# Reading a nanobody interface on a receiver domain

An exposed valine, with a histidine and several glutamates nearby, marks this binding site on a response regulator receiver domain-containing protein from Pricia. The binder is a nanobody. All structures and outcomes here are computed, not measured: each mutation's effect is deduced from how a model rates the predicted interface.

Target sequence: MKYDLIYLVDDFDVVNFLHRILLRKLGLEERAKVFTNPEKALEDIQAHGGEDLRILILLDINMPEMSGFEFLEHMMVGTFSQNIDVIIVTSSVSESDMGLAKEYPRFVRDFVTKPLQINRLRDITKSVDGIEKSNLP

Starting nanobody: QVQLQESGGGLVQPGGSLRLSCAASGDVSSIRAMGWYRQSPGKQRELVATITRRGGTFHVYSVKGRFTISRENAKNAWYLQMNSLKPEDTGVYYCHAYLDSGGTSWGQGTQVTVSS

The two are predicted to dock like this:
Amino acid sequence: MKYDLIYLVDDFDVVNFLHRILLRKLGLEERAKVFTNPEKALEDIQAHGGEDLRILILLDINMPEMSGFEFLEHMMVGTFSQNIDVIIVTSSVSESDMGLAKEYPRFVRDFVTKPLQINRLRDITKSVDGIEKSNLP
Amino acid sequence: QVQLQESGGGLVQPGGSLRLSCAASGDVSSIRAMGWYRQSPGKQRELVATITRRGGTFHVYSVKGRFTISRENAKNAWYLQMNSLKPEDTGVYYCHAYLDSGGTSWGQGTQVTVSS
């Protein structure tokens, strides 16, 4: 297991709850931080800026006032730690959204549709240390 | 290419206000986001606030409610309004641009001194 903190950022409480249940099943719930407000998530991540932590963010795109793409733009200009991996988790996939996700290669590692599956989350949290495992289903 | 020049720094008493300006020249339309940073003596530069091309803002906790980042499109200028200044706000303030090319640009900095 590689991540010290796992941020769950989605404006729907039920989605964050379901993701917490998946993390519990993987023994990772104690590392989870839940935010329905992306600005508060950025504040919390910034507060860890002096620490050598590996951070995973499960980030929704469609959020009021600050979209997931705006969240990423703030991260790109604001010298956030390079020890952060972002997985975009969204209810729908469009070619434009997939194209926009490619504009943030410093942080974005994958683009996944809801509902997030436990095997996919296991692979995300396991694969941080190894690239030799190409066990895609 | 983008060049950035800060202005508006100075000496101010605690509780006072300053407005910093960042004037951009060159390929200004390539700026995707702008940030203000500060550097206290002997410390690393730290983020203060950011604003995206679409106008969304983010302020770090220590300045939230006291500082406001803004943009004036007609002048290719960005601002940091700093109210209720404290001695710990002392430092050199820089503007920092993130560009469409993926590159960045830094200004030269402006000194802000808050002295009791």

Numbering runs sequentially along each chain, without an antibody scheme. At the start, nanobody Ala33, Tyr37, Thr50, His96 and Tyr98 surround target Val77, while nanobody Thr50, Thr52 and Phe58 meet target His74. Each variant mutates the best design so far.

## Around target His74 and Val77

Problem: What follows from changing glycine 35 to tryptophan in CDR1 and phenylalanine 58 to leucine in CDR2?

Solution: The result is a predicted loss. Gly35 only grazes target Val77, while Phe58 rests against target Leu42, Glu43 and His74. The variant cannot be placed reliably, so crowding by tryptophan and thinner packing by leucine are only possibilities.

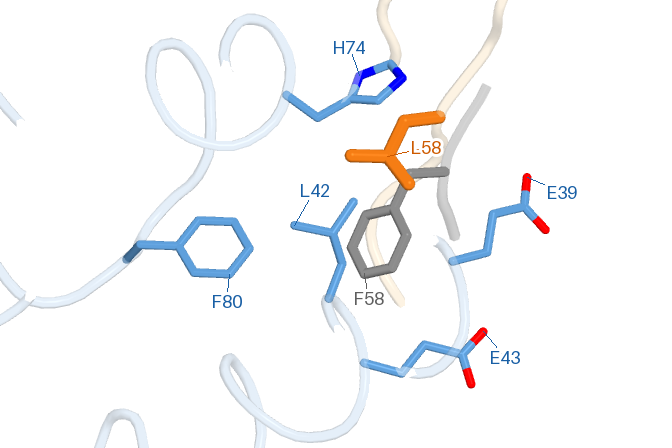
Phenylalanine 58 to leucine, with the old side chain gray, the new one orange, and target residues including Leu42, Glu43 and His74 blue. Only one of the repeated predictions is pictured each time, with dashes for its possible hydrogen bonds; a bond that most other predictions lack is treated as absent in the text.

Problem: How does threonine 52 to aspartate, in CDR2, fare?

Solution: It gives a predicted loss. Thr52 lies against target His74, and with aspartate no dependable binding arrangement emerges. A negative charge probably sits poorly near target Glu70 and Glu73.

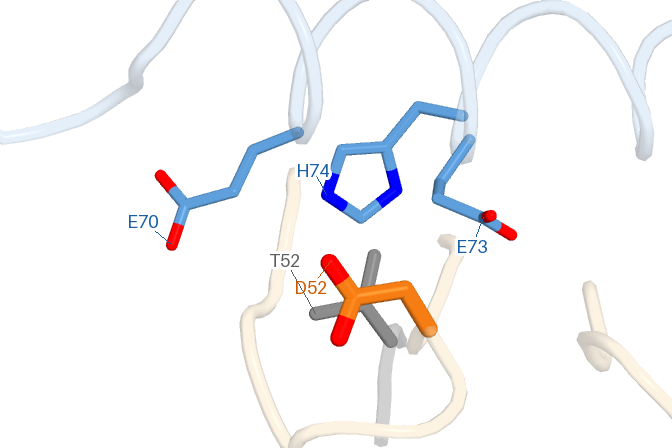
Threonine 52 to aspartate, beside target Glu70, Glu73 and His74.

Problem: What if threonine 52 to histidine accompanies methionine 34 to tyrosine in CDR1?

Solution: A loss is predicted. Met34 scarcely reaches target Val77, and Thr52 touches target His74; the new contacts are uncertain. Either ring might be too bulky for its position.

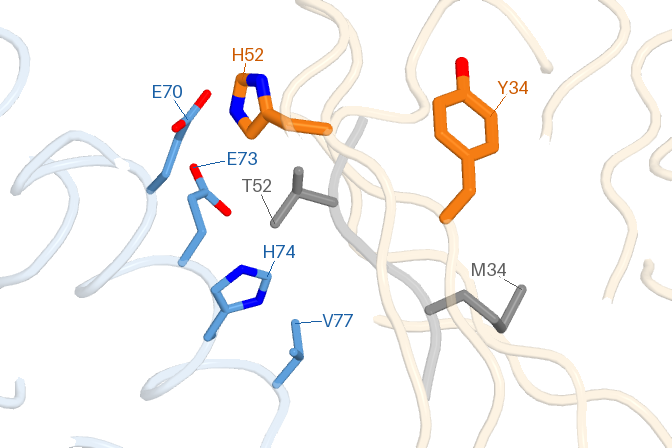
Threonine 52 to histidine and methionine 34 to tyrosine, with target Glu70, Glu73, His74 and Val77.

Problem: Within CDR2, what do threonine 50 to proline and threonine 57 to valine do?

Solution: They bring a predicted loss, with no trustworthy placement. Thr50 hydrogen-bonds to target His74 and touches target Val77, whereas Thr57 merely brushes target Met66 and His74. Proline lacks the hydroxyl and may distort the strand, though valine could also contribute.

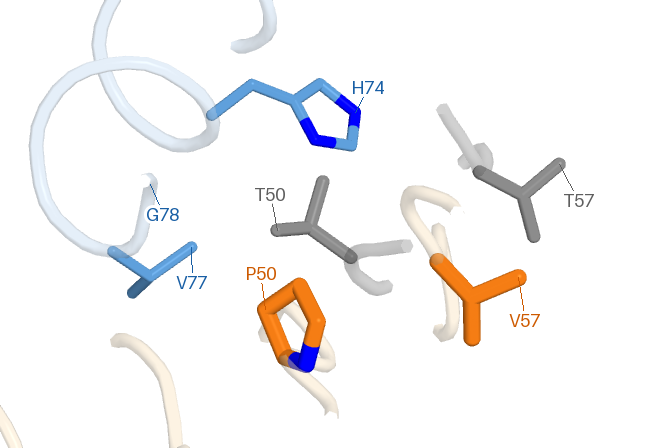
Threonine 50 to proline and threonine 57 to valine, with target His74, Val77 and Gly78.

Problem: How does glycine 35 to arginine combine with phenylalanine 58 to leucine?

Solution: The pair yields a predicted loss and an uncertain complex. A long, charged side chain may fit badly beside target Val77, and leucine may cover less of target Leu42, Glu43 and His74 than the ring does.

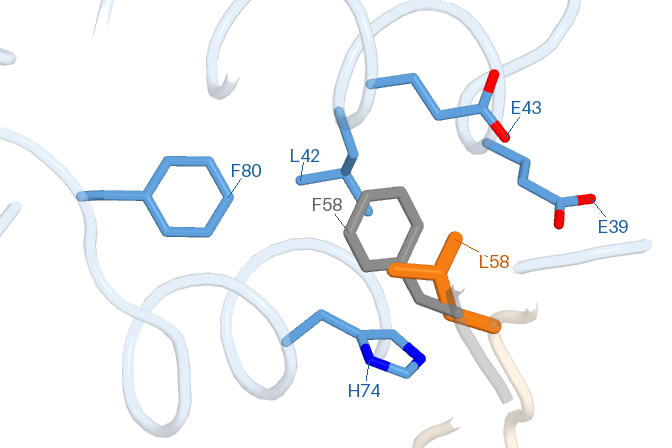
Phenylalanine 58 to leucine, among target Glu39, Leu42, Glu43, His74 and Phe80.

Problem: What comes of threonine 50 to isoleucine with tyrosine 98 to tryptophan in CDR3?

Solution: This variant shows a predicted loss. Isoleucine cannot reproduce the hydrogen bond from Thr50 to target His74, and tryptophan enlarges a ring already lying against target Met76 and Val77. Either could matter, but the modelled position is too doubtful to tell.

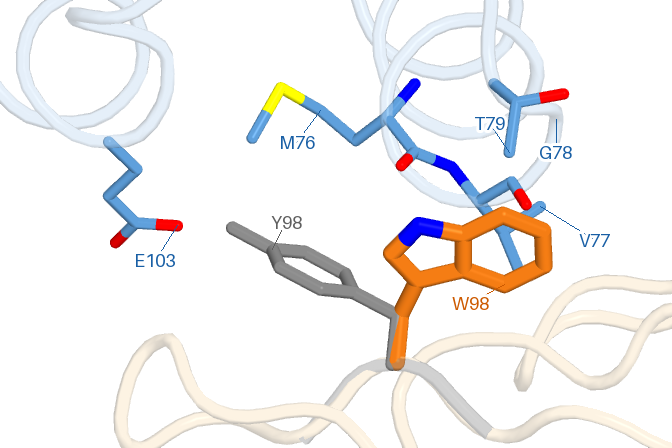
Tyrosine 98 to tryptophan, overlaid on the earlier design's pose, near target Met76, Val77 and Glu103.

## CDR3 and the hydrophobic contacts

Problem: What happens in CDR3 with serine 101 to glycine and glycine 102 to serine?

Solution: The swap gives a predicted gain, and both mutations are carried forward. Neither position holds a steady target contact before or after, although nanobody Thr52 now touches target Glu73. The contacts offer no direct explanation; moving the flexible glycine may alter the loop's preferred shape.

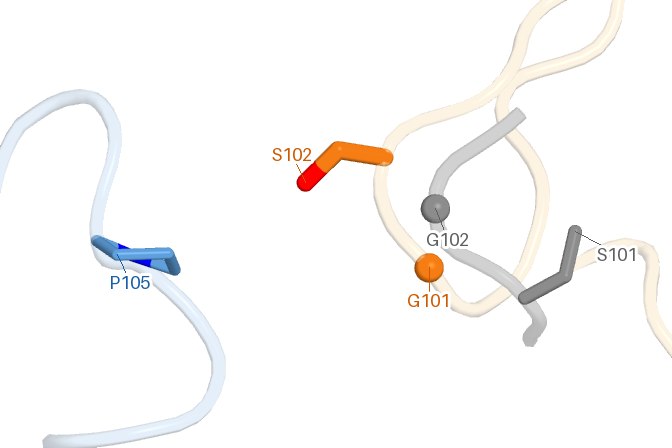
Serine 101 to glycine and glycine 102 to serine, with target Pro105.

Problem: What is the effect of alanine 33 to glutamine in CDR1, together with phenylalanine 58 to leucine?

Solution: A large loss is predicted, and no convincing complex forms. Ala33 sits against target Val77, and Phe58 here spans target Glu39, Leu42, Glu43 and His74. Both patches may suffer, but the leucine mutation is never tested alone, so its share is unknown.

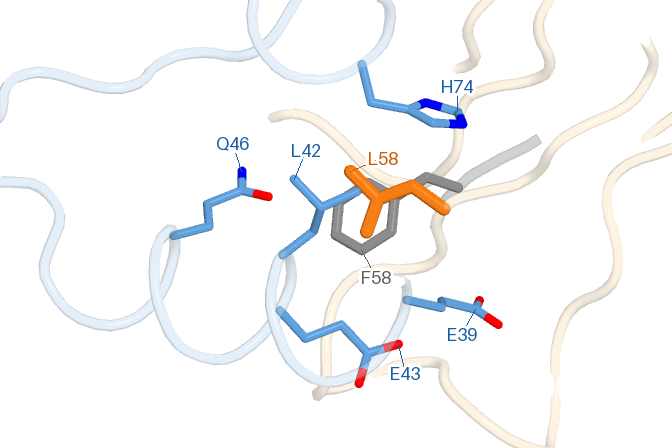
Phenylalanine 58 to leucine, facing target Glu39, Leu42, Glu43, Gln46 and His74.

## CDR2 beside target Glu70

Problem: How does the design respond to glycine 56 to threonine in CDR2?

Solution: It makes a large predicted gain and becomes the best design so far. Gly56 has a backbone hydrogen bond with target Glu70; Thr56 instead rests against that glutamate and hydrogen-bonds to target His74. Nanobody Arg54 also reaches target Glu70, while Thr52 leaves target Glu73. A short side chain with a hydroxyl seems to suit this polar spot.

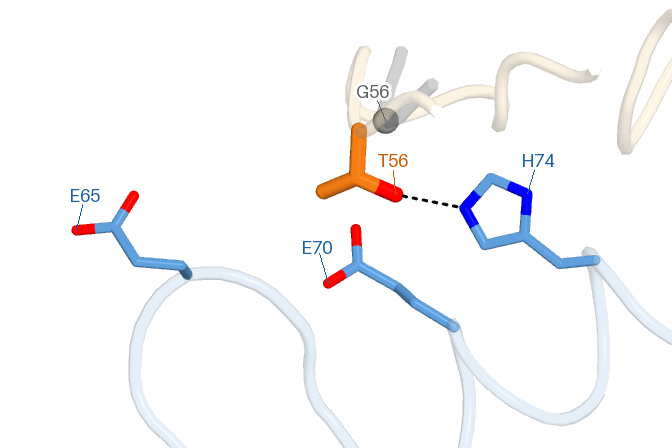
Glycine 56 to threonine, near target Glu65, Glu70 and His74.

Problem: At the same position, what does threonine 56 to tryptophan do?

Solution: It causes a large predicted loss. The threonine's contacts with target Glu70 and His74 give way to an unresolved arrangement. The indole probably needs more room than is available, and it offers no hydroxyl.

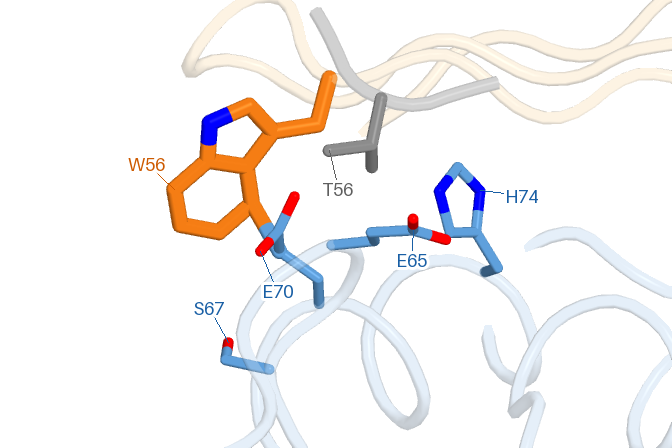
Threonine 56 to tryptophan, with target Glu65, Ser67, Glu70 and His74.

Problem: What results from methionine 34 to serine plus threonine 52 to phenylalanine?

Solution: The predicted loss is large, with no reliable placement. Thr52 by now nestles against target Glu70 and His74, where a phenyl ring may not fit. Met34 hardly meets target Val77, but this position usually faces a nanobody's core, so serine might loosen the fold.

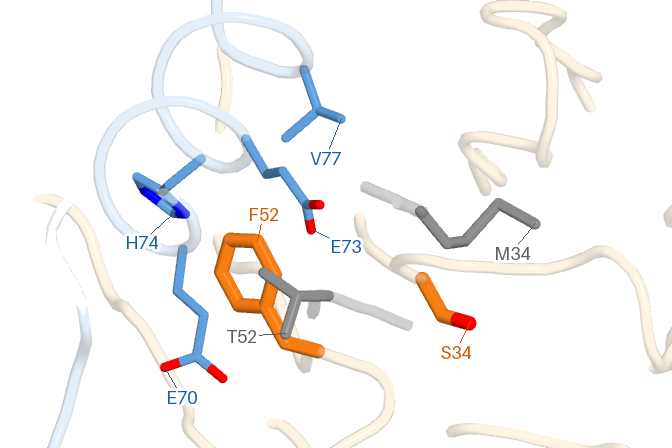
Threonine 52 to phenylalanine and methionine 34 to serine, with target Glu70, Glu73, His74 and Val77.

## CDR1 and CDR3, from target Glu103 to Val77

Problem: In CDR1, how does arginine 32 to tyrosine turn out?

Solution: The outcome is a large predicted loss. Arg32 forms salt bridges with target Glu73 and Glu103 and hydrogen-bonds to target Tyr104. The variant's contacts are uncertain, but neutral tyrosine cannot form salt bridges, which suggests that positive charge matters here.

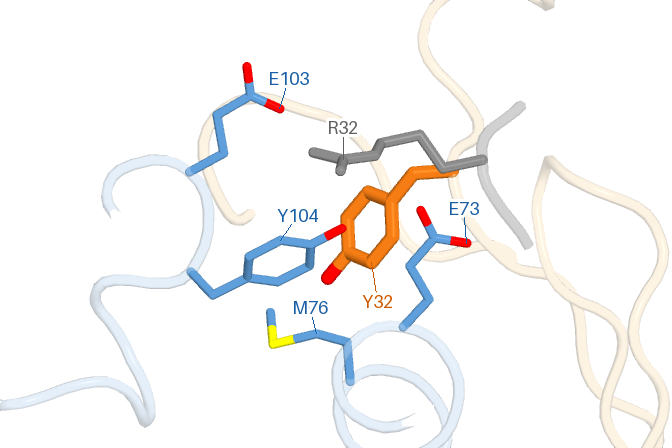
Arginine 32 to tyrosine, among target Glu73, Met76, Glu103 and Tyr104.

Problem: What does glycine 35 to histidine do by itself?

Solution: It produces a large predicted loss. Where glycine only grazes target Val77, histidine presses against it and hydrogen-bonds to its backbone, but the nanobody shifts. Its Arg32, Thr50 and Thr52 gain packing against target Val77, His74 and Glu73, respectively. Meanwhile Arg32 loses its links to target Glu103 and Tyr104, and nanobody Tyr37 loses its hydrogen bond to the backbone of target Val77. Glycine probably leaves room for the whole interface to seat, consistent with the tryptophan and arginine variants.

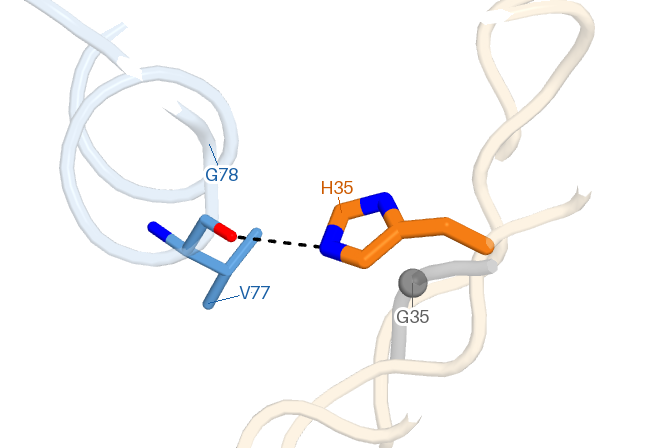
Glycine 35 to histidine, beside target Val77 and Gly78.

Problem: Does tyrosine 98 to isoleucine change the prediction?

Solution: Yes, it is a predicted loss. Both side chains touch target Met76 and Val77, so the contacts alone do not explain it. The flat tyrosine ring may cover that surface better.

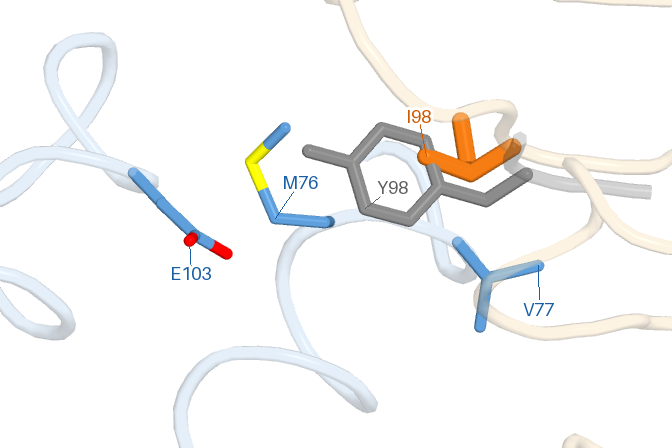
Tyrosine 98 to isoleucine, with target Met76, Val77 and Glu103.

Problem: What about histidine 96 to tryptophan, also in CDR3?

Solution: A large predicted loss follows. His96 hydrogen-bonds to the backbone of target Val77, and the variant finds no clear position. The larger ring may disrupt that bond or crowd the valine.

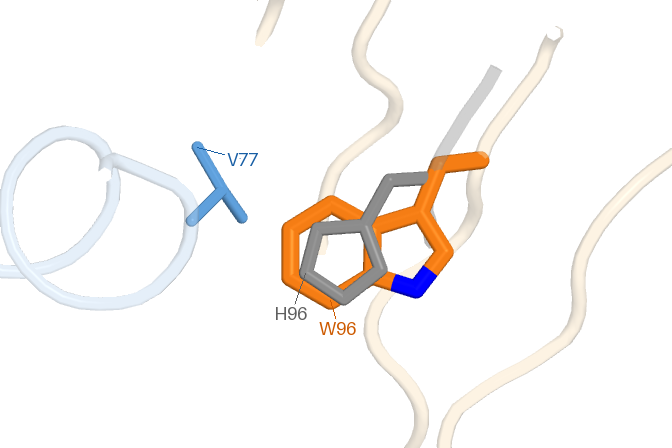
Histidine 96 to tryptophan, next to target Val77.

## The polar face at target Glu70 and His74

Problem: How do threonine 56 to serine in CDR2 and glycine 103 to arginine in CDR3 fare together?

Solution: They deliver a predicted gain, and both are kept. Ser56 retains the packing against target Glu70 and the hydrogen bond to target His74, and adds a backbone hydrogen bond with that histidine. Nanobody position 103 has no steady target contact before or after. Dropping a methyl group may let CDR2 settle closer, but an indirect effect of arginine cannot be excluded.

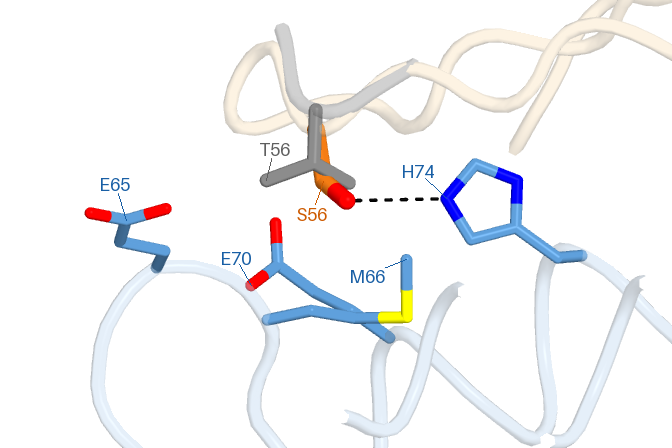
Threonine 56 to serine, near target Glu65, Met66, Glu70 and His74.

Problem: What happens in CDR2 with threonine 52 to leucine and arginine 53 to tyrosine?

Solution: The prediction is a loss. Leu52 touches target Glu70, Glu73 and His74 but lacks the hydrogen bond that Thr52 now makes to Glu70. Arg53 skims target Glu73, whereas Tyr53 has no lasting contact. Elsewhere, nanobody Arg32 loses its hydrogen bond to target Tyr104, Tyr37 its packing against target Gly78, and Ser56 its backbone bond with target His74. Extra nonpolar bulk may be a poor trade for polar fit, though neither mutation is isolated.

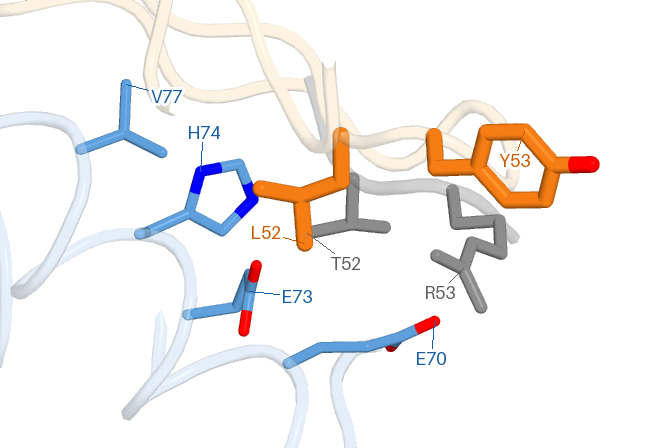
Threonine 52 to leucine and arginine 53 to tyrosine, with target Glu70, Glu73, His74 and Val77.

## The whole interface

The best design overall carries glycine 56 to serine, serine 101 to glycine, glycine 102 to serine and glycine 103 to arginine. It shows a large predicted gain over the start, and its interface is modelled with moderate confidence.

Final nanobody: QVQLQESGGGLVQPGGSLRLSCAASGDVSSIRAMGWYRQSPGKQRELVATITRRGSTFHVYSVKGRFTISRENAKNAWYLQMNSLKPEDTGVYYCHAYLDGSRTSWGQGTQVTVSS

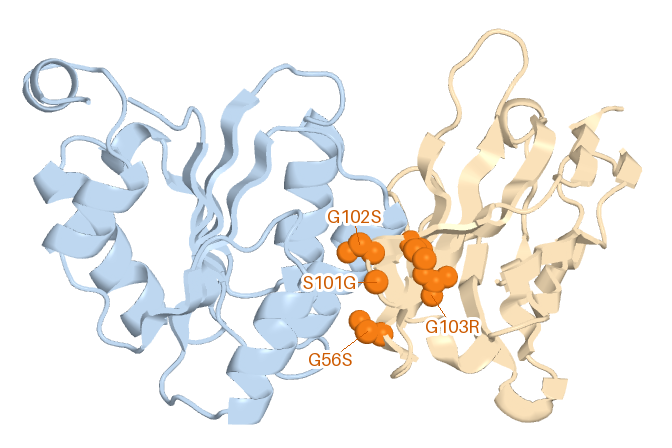
The final complex, with the target pale blue, the nanobody pale orange and side chains that differ from the start as orange spheres.

The predictions favor a close fit around target Val77: glycine at nanobody position 35, histidine at 96 for the backbone hydrogen bond, and tyrosine at 98. Nanobody Ala33 and Phe58 appear worth keeping, though the evidence comes from paired mutations. Framework Tyr37, Leu47, Val60 and Lys64 also contact the target but are untested.

Beside target Glu70 and His74, the predictions favor small hydroxyl-bearing side chains: serine or threonine at nanobody position 56, and probably threonine at 50 and 52. Arginine at nanobody position 32 suits the acidic patch around target Glu103. They disfavor removing that charge, placing a negative one at 52, or adding bulky side chains at 35, 56 or 96. A new local contact can come at the cost of better ones elsewhere.